# Exploring a nanobody interface with a DUF309 protein

The target is a DUF309 domain-containing protein from unclassified Acidobacteriota: MNPEAKQENLRRGLELFNQRRFFDCHEALEAIWLEESESEKPFYQGLIQVAAGFHQLLEKRNPKGALSLVGAGAEKLRRYPPDSHGLDVAGLLRALEPWLAHLAAHGPTDDPPLPLLRPSR

The starting binder is a nanobody (VHH): EVQLVESGGGLVQPGRSLTLSCAASGFIVFDYEMGWYRQAPGKQRELVAAIFLYRTKYADSVKGRFTISRDNAKNSIYLQMNSLRPEDTALYYCAADLDGNGVFDYWGQGTQVTVSS

Folding the sequences together gives this model.
């Protein structure tokens, strides 16, 4: 995949994530993941897993599947710098922490704010 | 401990069907890319089919005949093999890519499929 197409798919994925179109987000990111190097594939898989986890939660009403996917995705994203690929990965991970705790607790508490995926500064 | 256990292999006649199963433990199959590989005598191991989340892919030689599927409740993947041919004779392996890097790093011991008249 040429660099311009990769950057466009990443920008598209970010927009879809923030629009809460998580299924479409994971499809845009899969286009990158399929052709990515071994060293970078886990980064995009991590983003895909987070998006798929919120899709499982919100569209499929599957909180157990959401916990598993968001957890696996966050674990992969922690392997990378906080500003990897021009994204605020640290901000995403901070937003995911209350969600992981919320999903694991089994309790009826208010949902945390849905995460945003932002460009880094 | 990560384990992959294949079953369902056997001797079948050409044109018949067979279903392979792979039971996984130590991880959740839905979260990772899973695959079926095969190795015929004297040949290199080749990918037959793979599944990750909602995406499947197949080797050209098996498209339209083989179907990979997943049962999350049983934490298992399957390979439905229809219209079997003698060239499908191989040792079939279940594999997992737990690091997400495109390299399958966990393998079962394999189940033999023999297609012969």
């Amino acid at each position: 995949m040429n660099p311009e197409a990769k950057q466009e798919n990443l920008r598209r994925g970010l927009e879809l994530f923030n629009q809460r179109r998580f299924f479409d987000c994971h499809e845009a990111l899969e286009a990158i993941w399929l052709e990515e190097s071994e060293s970078e594939k886990p980064f995009y898989q991590g983003l895909i897993q987070v998006a798929a986890g919120f899709h499982q939660l919100l569209e499929k009403r599957n909180p157990k599947g959401a916990l598993s996917l968001v957890g696996a995705g966050a674990e992969k994203l922690r392997r990378y710098p906080p500003d990897s690929h021009g994204l605020d990965v640290a901000g995403l991970l901070r937003a995911l922490e209350p969600w992981l705790a919320h999903l694991a607790a089994h309790g009826p508490t208010d949902d945390p704010p849905l995460p945003l995926l932002r460009p880094s500064r | 401990e990560v384990q992959l256990v294949e079953s369902g292999g056997g001797l079948v006649q050409p044109g018949r069907s067979l279903t392979l199963s792979c039971a996984a433990s130590g991880f959740i199959v839905f979260d990772y890319e899973m695959g079926w590989y095969r190795q015929a005598p004297g040949k290199q191991r080749e990918l037959v089919a793979a599944i990750f989340l909602y995406r499947t892919k197949y080797a050209d030689s098996v498209k339209g005949r083989f179907t990979i599927s997943r049962d999350n409740a049983k934490n298992s993947i399957y390979l439905q093999m229809n219209s079997l041919r003698p060239e499908d004779t191989a040792l079939y392996y279940c594999a997992a890519d737990l690091d997400g890097n495109g390299v399958f790093d966990y393998w079962g011991q394999g189940t033999q499929v023999t297609v012969s008249s």

The site is mostly helical. In the starting model, the nanobody's CDR1 loop lies against target Q49, Q56, S68 and L69. CDR2 meets target F23, H26, W33 and I48, while CDR3 reaches toward target E38, P42 and R79. Numbering runs sequentially along each chain and follows no antibody scheme.

All structures and binding outcomes here are computed, not measured. Each variant is built from, and compared with, the parent sequence, meaning the best design so far. Replacements are always in the nanobody.

## I28E + R55E + G100E

R55 forms a salt bridge with target E30 and rests against L34, while I28 and G100 only graze the target. What happens when all three become glutamate?

Prediction: The modelled interaction gets much weaker, with no reliable pose from which to read new contacts. Repulsion between the new E55 and target E30 is one plausible cause.

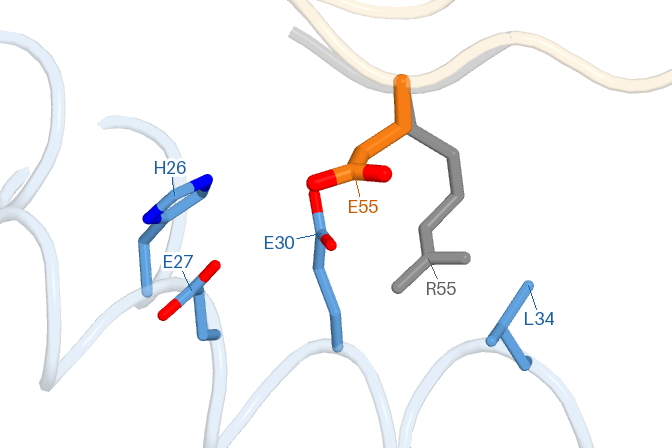
R55E overlaid on the parent's pose, with the old side chain gray, the new one orange, and target H26, E27, E30 and L34 blue. In every panel, a dashed line is a polar contact in that particular model; the text goes by what most predictions agree on, which may be fewer bonds.

## Y32N + G100P + G102D

Y32 brushes target A72 and K76, and both glycines lightly touch target K41. How does the design respond to changes at these faint contacts?

Prediction: Predicted affinity is lower, and the binder's placement is uncertain. Glycine allows backbone shapes that proline forbids, so CDR3 may lose a useful conformation.

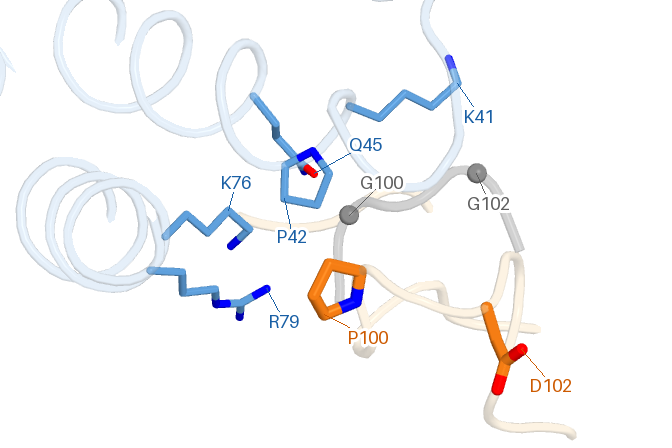
G100P + G102D overlaid on the parent's pose, near target K41, P42 and Q45.

## F52A + G100T + N101E

F52 nestles against target W33, Q45 and I48. G100 skims the surface, and N101 leans on target E38 and P42. What comes of trimming the ring while altering CDR3?

Prediction: This is expected to hurt badly, and no dependable pose emerges. Alanine probably leaves a gap where the ring sat, though the CDR3 replacements may contribute.

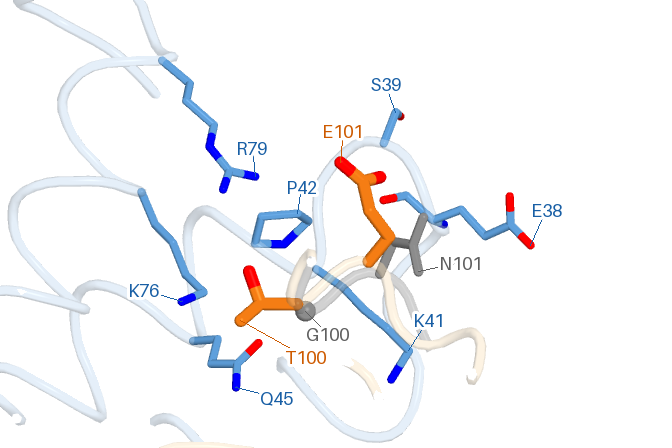
G100T + N101E on the parent's pose, beside target E38, K41 and P42.

## D31S + Y32L + F52Y

D31 hydrogen-bonds to target S68 and, through its backbone, to Q49. Y32 makes only light contact, and F52 lies against target I48. How do serine, leucine and tyrosine fare in their places?

Prediction: Predicted affinity is far lower, and the new contacts cannot be assigned. Tyrosine's hydroxyl may be costly to bury near target I48, and serine may fall short of S68.

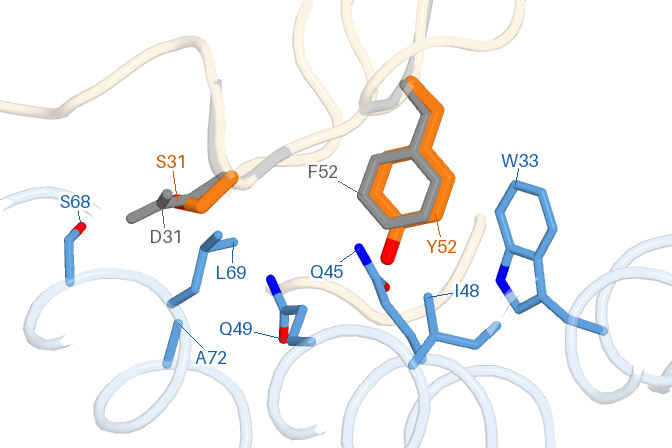
D31S + F52Y on the parent's pose, with target W33, I48, Q49 and S68.

## G100S + N101H

G100 sits at the edge of target W33, K41, P42, Q45 and K76, while N101 contacts target E38 and P42. What if both grow a little?

Prediction: The modelled interaction weakens sharply, leaving no settled pose. This CDR3 turn may have little spare room, or may depend on glycine's flexibility.

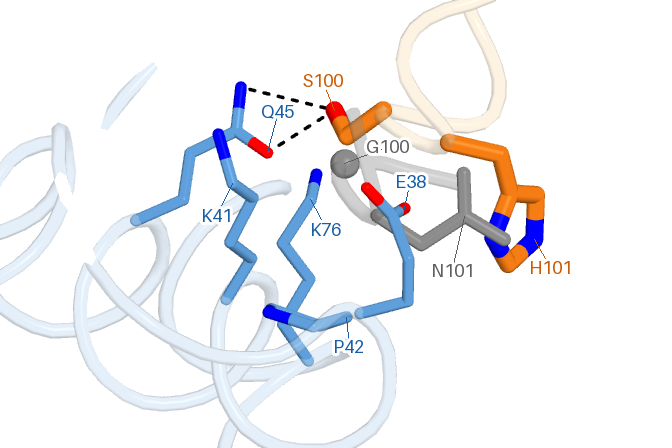
G100S + N101H beside target E38, K41, P42 and Q45.

## E33D + D99S

Binder E33 rests on target W33, and the backbone of D99 hydrogen-bonds to target R79. What does shortening both side chains do?

Prediction: The pair is expected to hurt greatly, and the pose is unresolved. A backbone bond need not depend on the side chain, but losing a negative charge near target R79 could matter.

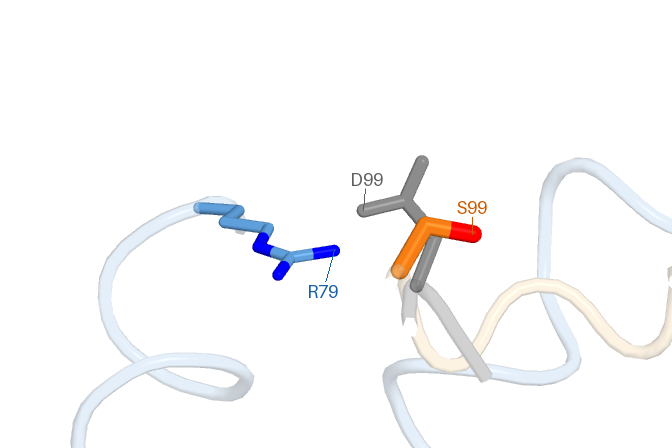
D99S on the parent's pose, next to target R79.

## D31Q + Y54V

D31 bonds to target Q49 and S68. Y54 lies among target F23, H26 and H55 and hydrogen-bonds to Q56. What follows from lengthening the first and shrinking the second?

Prediction: Computed affinity falls steeply, with no trustworthy arrangement of the complex. Valine is probably too short to replace a ring among those aromatic target residues.

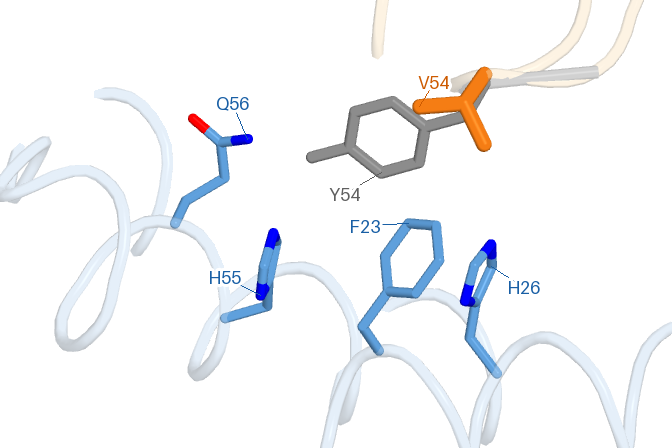
Y54V on the parent's pose, among target F23, H26, H55 and Q56.

## L53Y + R55K + G102M

L53 contacts target A52, R55 pairs with target E30, and G102 grazes target K41. What if the positive charge stays while the other two positions gain bulk?

Prediction: The modelled interaction is much weaker, and its geometry is unclear. Tyrosine may crowd target A52, or lysine may fail to reproduce arginine's reach.

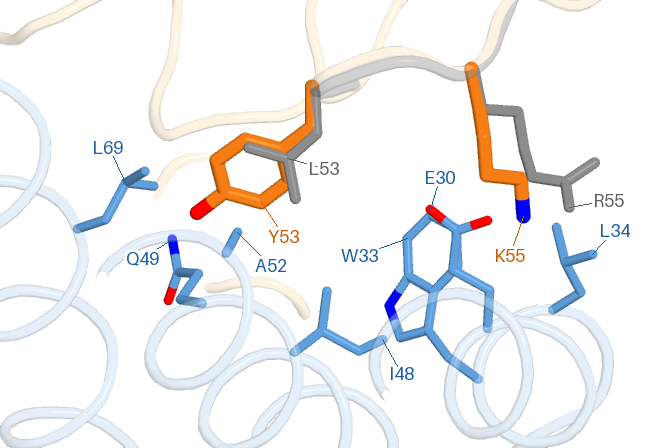
L53Y + R55K on the parent's pose, near target E30, L34, A52 and L69.

## I28T + D31N + N101S

I28 brushes target S68, D31 bonds to target Q49 and S68, and N101 rests on target E38 and P42. How do three small, neutral, polar replacements fare?

Prediction: Predicted affinity is higher, and this variant becomes the parent sequence. N31 retains aspartate's hydrogen bonds and its packing against target S68 and L69, so these contacts need no charge. T28 still brushes target S68, while S101 only skims target E38, K41 and P42. In this model, binder D99 forms a salt bridge with target R79. The contacts of the replaced residues do not explain the gain.

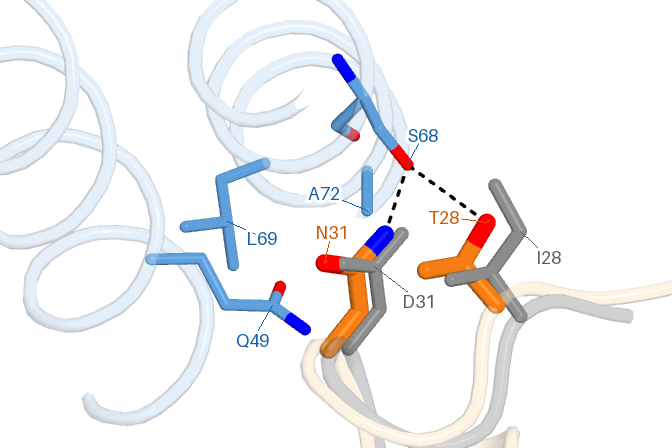
D31N + I28T with target Q49, S68, L69 and A72.

## Y32H + F52Y

Y32 lightly touches target Q49, A72 and K76, and F52 presses against target W33, Q45 and I48. What happens when each is exchanged for another aromatic residue?

Prediction: The exchange is expected to hurt severely, and no clear pose results. F52Y has now appeared in two losing variants, which casts suspicion on its hydroxyl, but both also replace Y32.

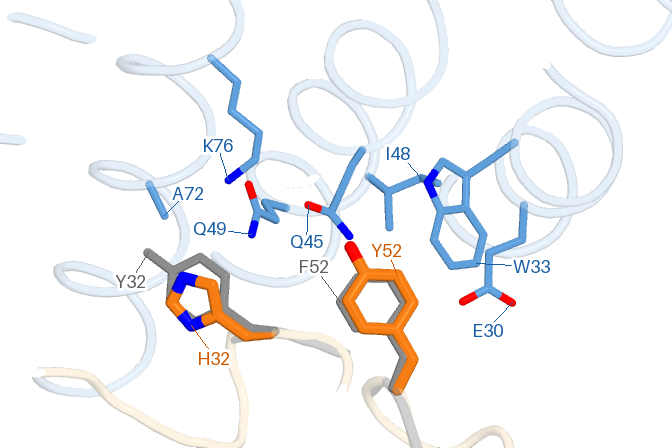
F52Y + Y32H on the parent's pose, with target W33, Q45, I48 and K76.

## N31Q + D99W

N31 hydrogen-bonds to target Q49 and S68, while D99 pairs with target R79. What do a longer amide and a large ring bring?

Prediction: Modelled affinity is far lower, and the binder cannot be placed reliably. Tryptophan cannot keep the salt bridge, and glutamine may overshoot target S68.

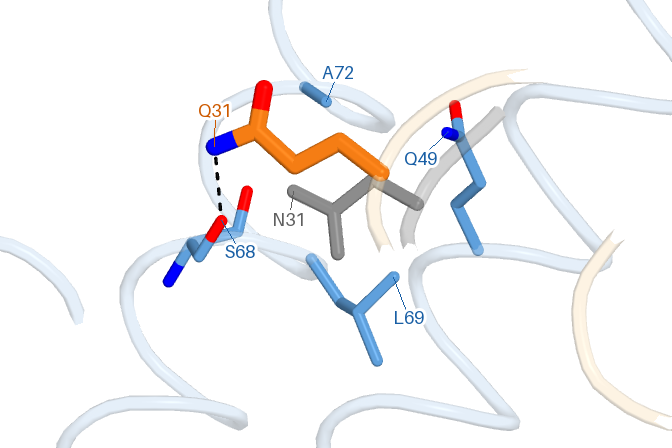
N31Q beside target Q49, S68, L69 and A72.

## F30L + Y54F + D105L

Binder F30 lies on target Q56 and L69. Y54 contacts target F23 and H26 and bonds to Q56, while D105 has no lasting target contact. What is the effect of two leucines and a phenylalanine?

Prediction: The modelled interaction gets far weaker, with no pose firm enough to interpret. Leucine may cover target L69 less well, or losing D105 may reshape CDR3. The three effects cannot be separated here.

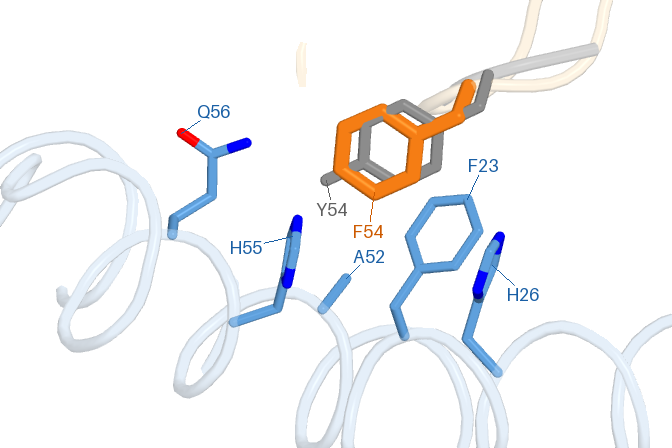
Y54F among target F23, H26, H55 and Q56.

## S101E + V103Y

S101 skims target E38, K41 and P42, and V103 sits against E38. How do larger side chains fare on this charged patch?

Prediction: They are expected to hurt substantially, and their contacts remain uncertain. Glutamate could be repelled by target E38, and tyrosine may not fit valine's space.

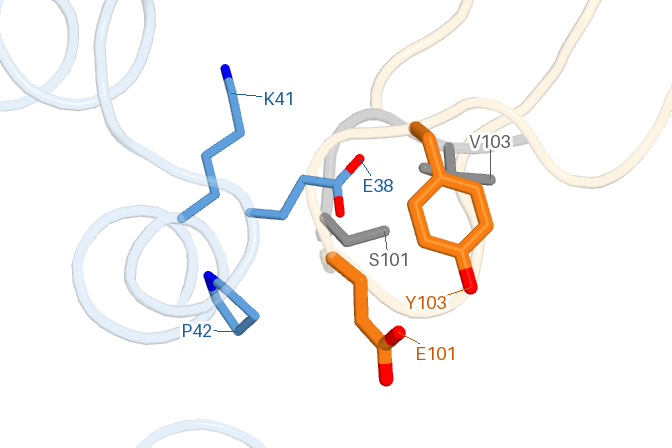
S101E + V103Y near target E38, K41 and P42.

## T28S + F52N + Y54I

T28 just reaches target S68. F52 covers target W33, Q45 and I48, and Y54 meets target F23, H26 and Q56. What if threonine becomes serine and both rings go?

Prediction: Predicted affinity drops a long way, without a convincing pose. Losing the broad, flat packing surfaces of CDR2 seems the likeliest cause.

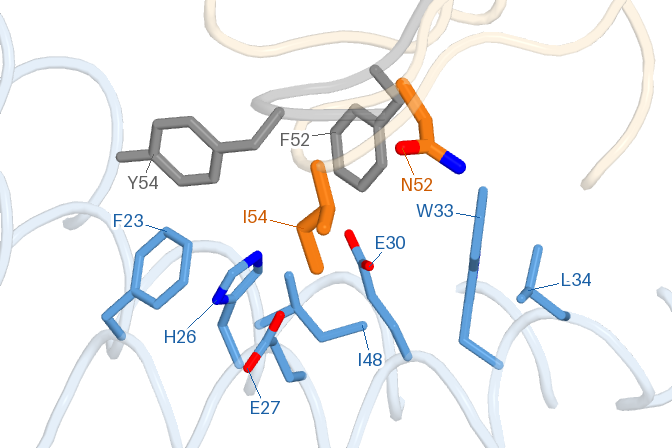
Y54I + F52N on the parent's pose, with target F23, H26, W33 and I48.

## F52Y + Y54F + G100A

F52 contacts target W33, Q45 and I48, Y54 bonds to target Q56, and G100 grazes the surface around target P42. What happens when the rings trade a hydroxyl and glycine gains a methyl group?

Prediction: The modelled interaction becomes much weaker, and the pose is ill defined. Both F52Y and the loss of G100 recur among losing variants, so a tight fit at either position could be responsible.

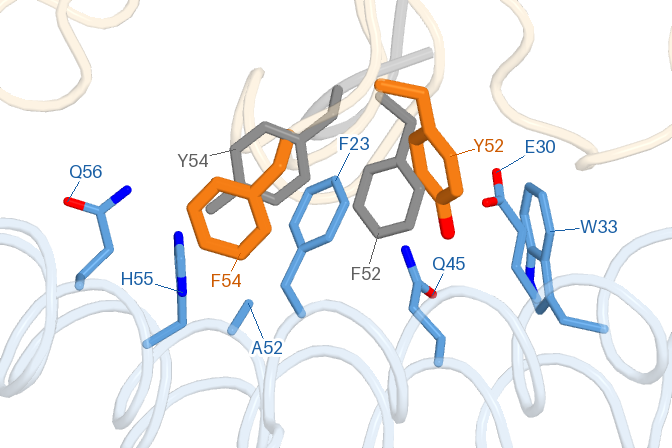
Y54F + F52Y with target F23, W33, Q45 and Q56.

## N31Y + F52L + L53F

N31 bonds to target Q49 and S68, F52 lies against target W33, and L53 touches target A52 and L69. What comes of redistributing the aromatic rings?

Prediction: Computed affinity is much lower, with no reliable binding geometry. The new rings may crowd target L69, while leucine may cover W33 poorly.

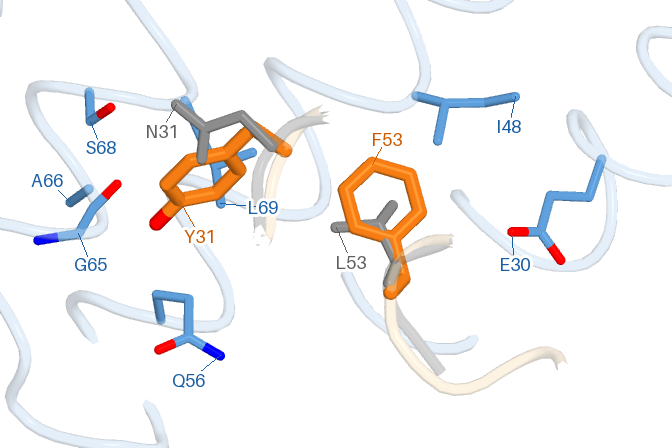
N31Y + L53F on the parent's pose, near target Q56, S68 and L69.

## E33R + S101Y

Binder E33 now only brushes target W33, and S101 is in light contact with target E38, K41 and P42. What do a charge reversal and an added ring do?

Prediction: Together they are expected to hurt a great deal, and the pose is uncertain. The faint original contacts offer little explanation, though either bulky residue could disturb its loop.

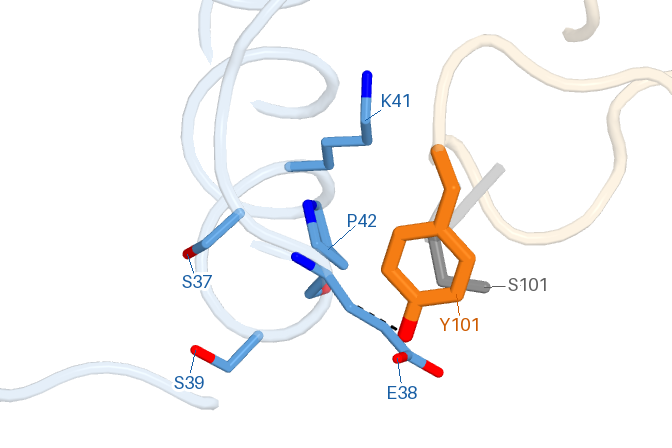
S101Y beside target E38, S39, K41 and P42.

## Y54F + G102R

Y54 lies against target F23 and H26 and hydrogen-bonds to Q56, while G102 scarcely reaches target K41. What if the hydroxyl goes and the glycine becomes arginine?

Prediction: The modelled interaction gets much stronger, and this variant becomes the parent sequence. F54 gives up the bond to target Q56 and sits against F23, H26 and H55. R102 lies along target W33, L34 and K41, and the backbone of binder G100 gains a hydrogen bond to target W33.

Arginine's long chain and flat tip can cover nonpolar and aromatic surfaces, so added packing is a likely source of the gain. Neither replacement is tried alone, however. The result also suggests that the earlier losses involving Y54F owe much to the replacements that accompanied it.

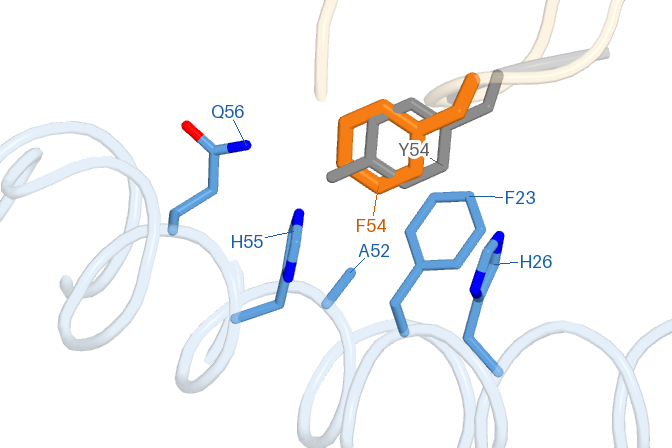
Y54F with target F23, H26, A52, H55 and Q56.

## F52L + F54S + R55V

F52 rests on target W33, Q45 and I48, and F54 on target F23, H26 and H55. Binder R55 now only grazes target E30 and L34. How does CDR2 fare with three smaller side chains?

Prediction: Predicted affinity is far lower, and no definite pose remains. Removing both rings probably strips away much of the loop's packing.

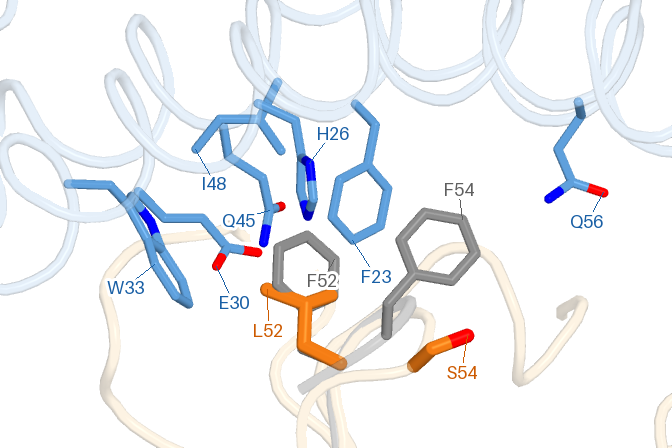
F54S + F52L on the parent's pose, among target F23, H26, W33 and I48.

## The final design: I28T + D31N + Y54F + N101S + G102R

The best design overall is: EVQLVESGGGLVQPGRSLTLSCAASGFTVFNYEMGWYRQAPGKQRELVAAIFLFRTKYADSVKGRFTISRDNAKNSIYLQMNSLRPEDTALYYCAADLDGSRVFDYWGQGTQVTVSS

Its predicted affinity is far higher than that of the starting nanobody, although confidence in the modelled interface is only moderate.

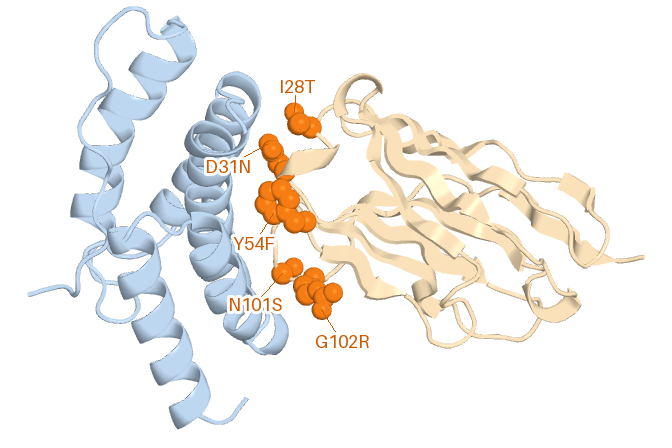
The final complex, with the target pale blue, the binder pale orange, and side chains that differ from the start as orange spheres.

## What this target wants from a binder

The predictions favor a hydrophobic CDR2, with F52 against target W33, Q45 and I48, L53 against target A52 and L69, and an aromatic ring at 54 among target F23, H26 and H55. That ring needs no hydroxyl. In CDR1, they favor keeping F30 on target Q56 and L69, along with a compact hydrogen-bonding residue such as asparagine at 31, facing target Q49 and S68.

In CDR3, the favored arrangement pairs an acidic D99 with target R79, lays the long R102 across target W33, L34 and K41, and sets a small, nonpolar V103 against target E38. The backbone matters too, with L98 bonding to target K76 and G100 to target W33. Glycine at 100 and a small residue at 101 appear to suit this turn.

The predictions argue against replacing F52 or G100, removing the ring at 54 or the acid at 99, adding bulk at 31, 53 or 101, and placing glutamate beside target E30 or E38. Because every variant combines replacements, these preferences are inferred from patterns and remain untested one position at a time.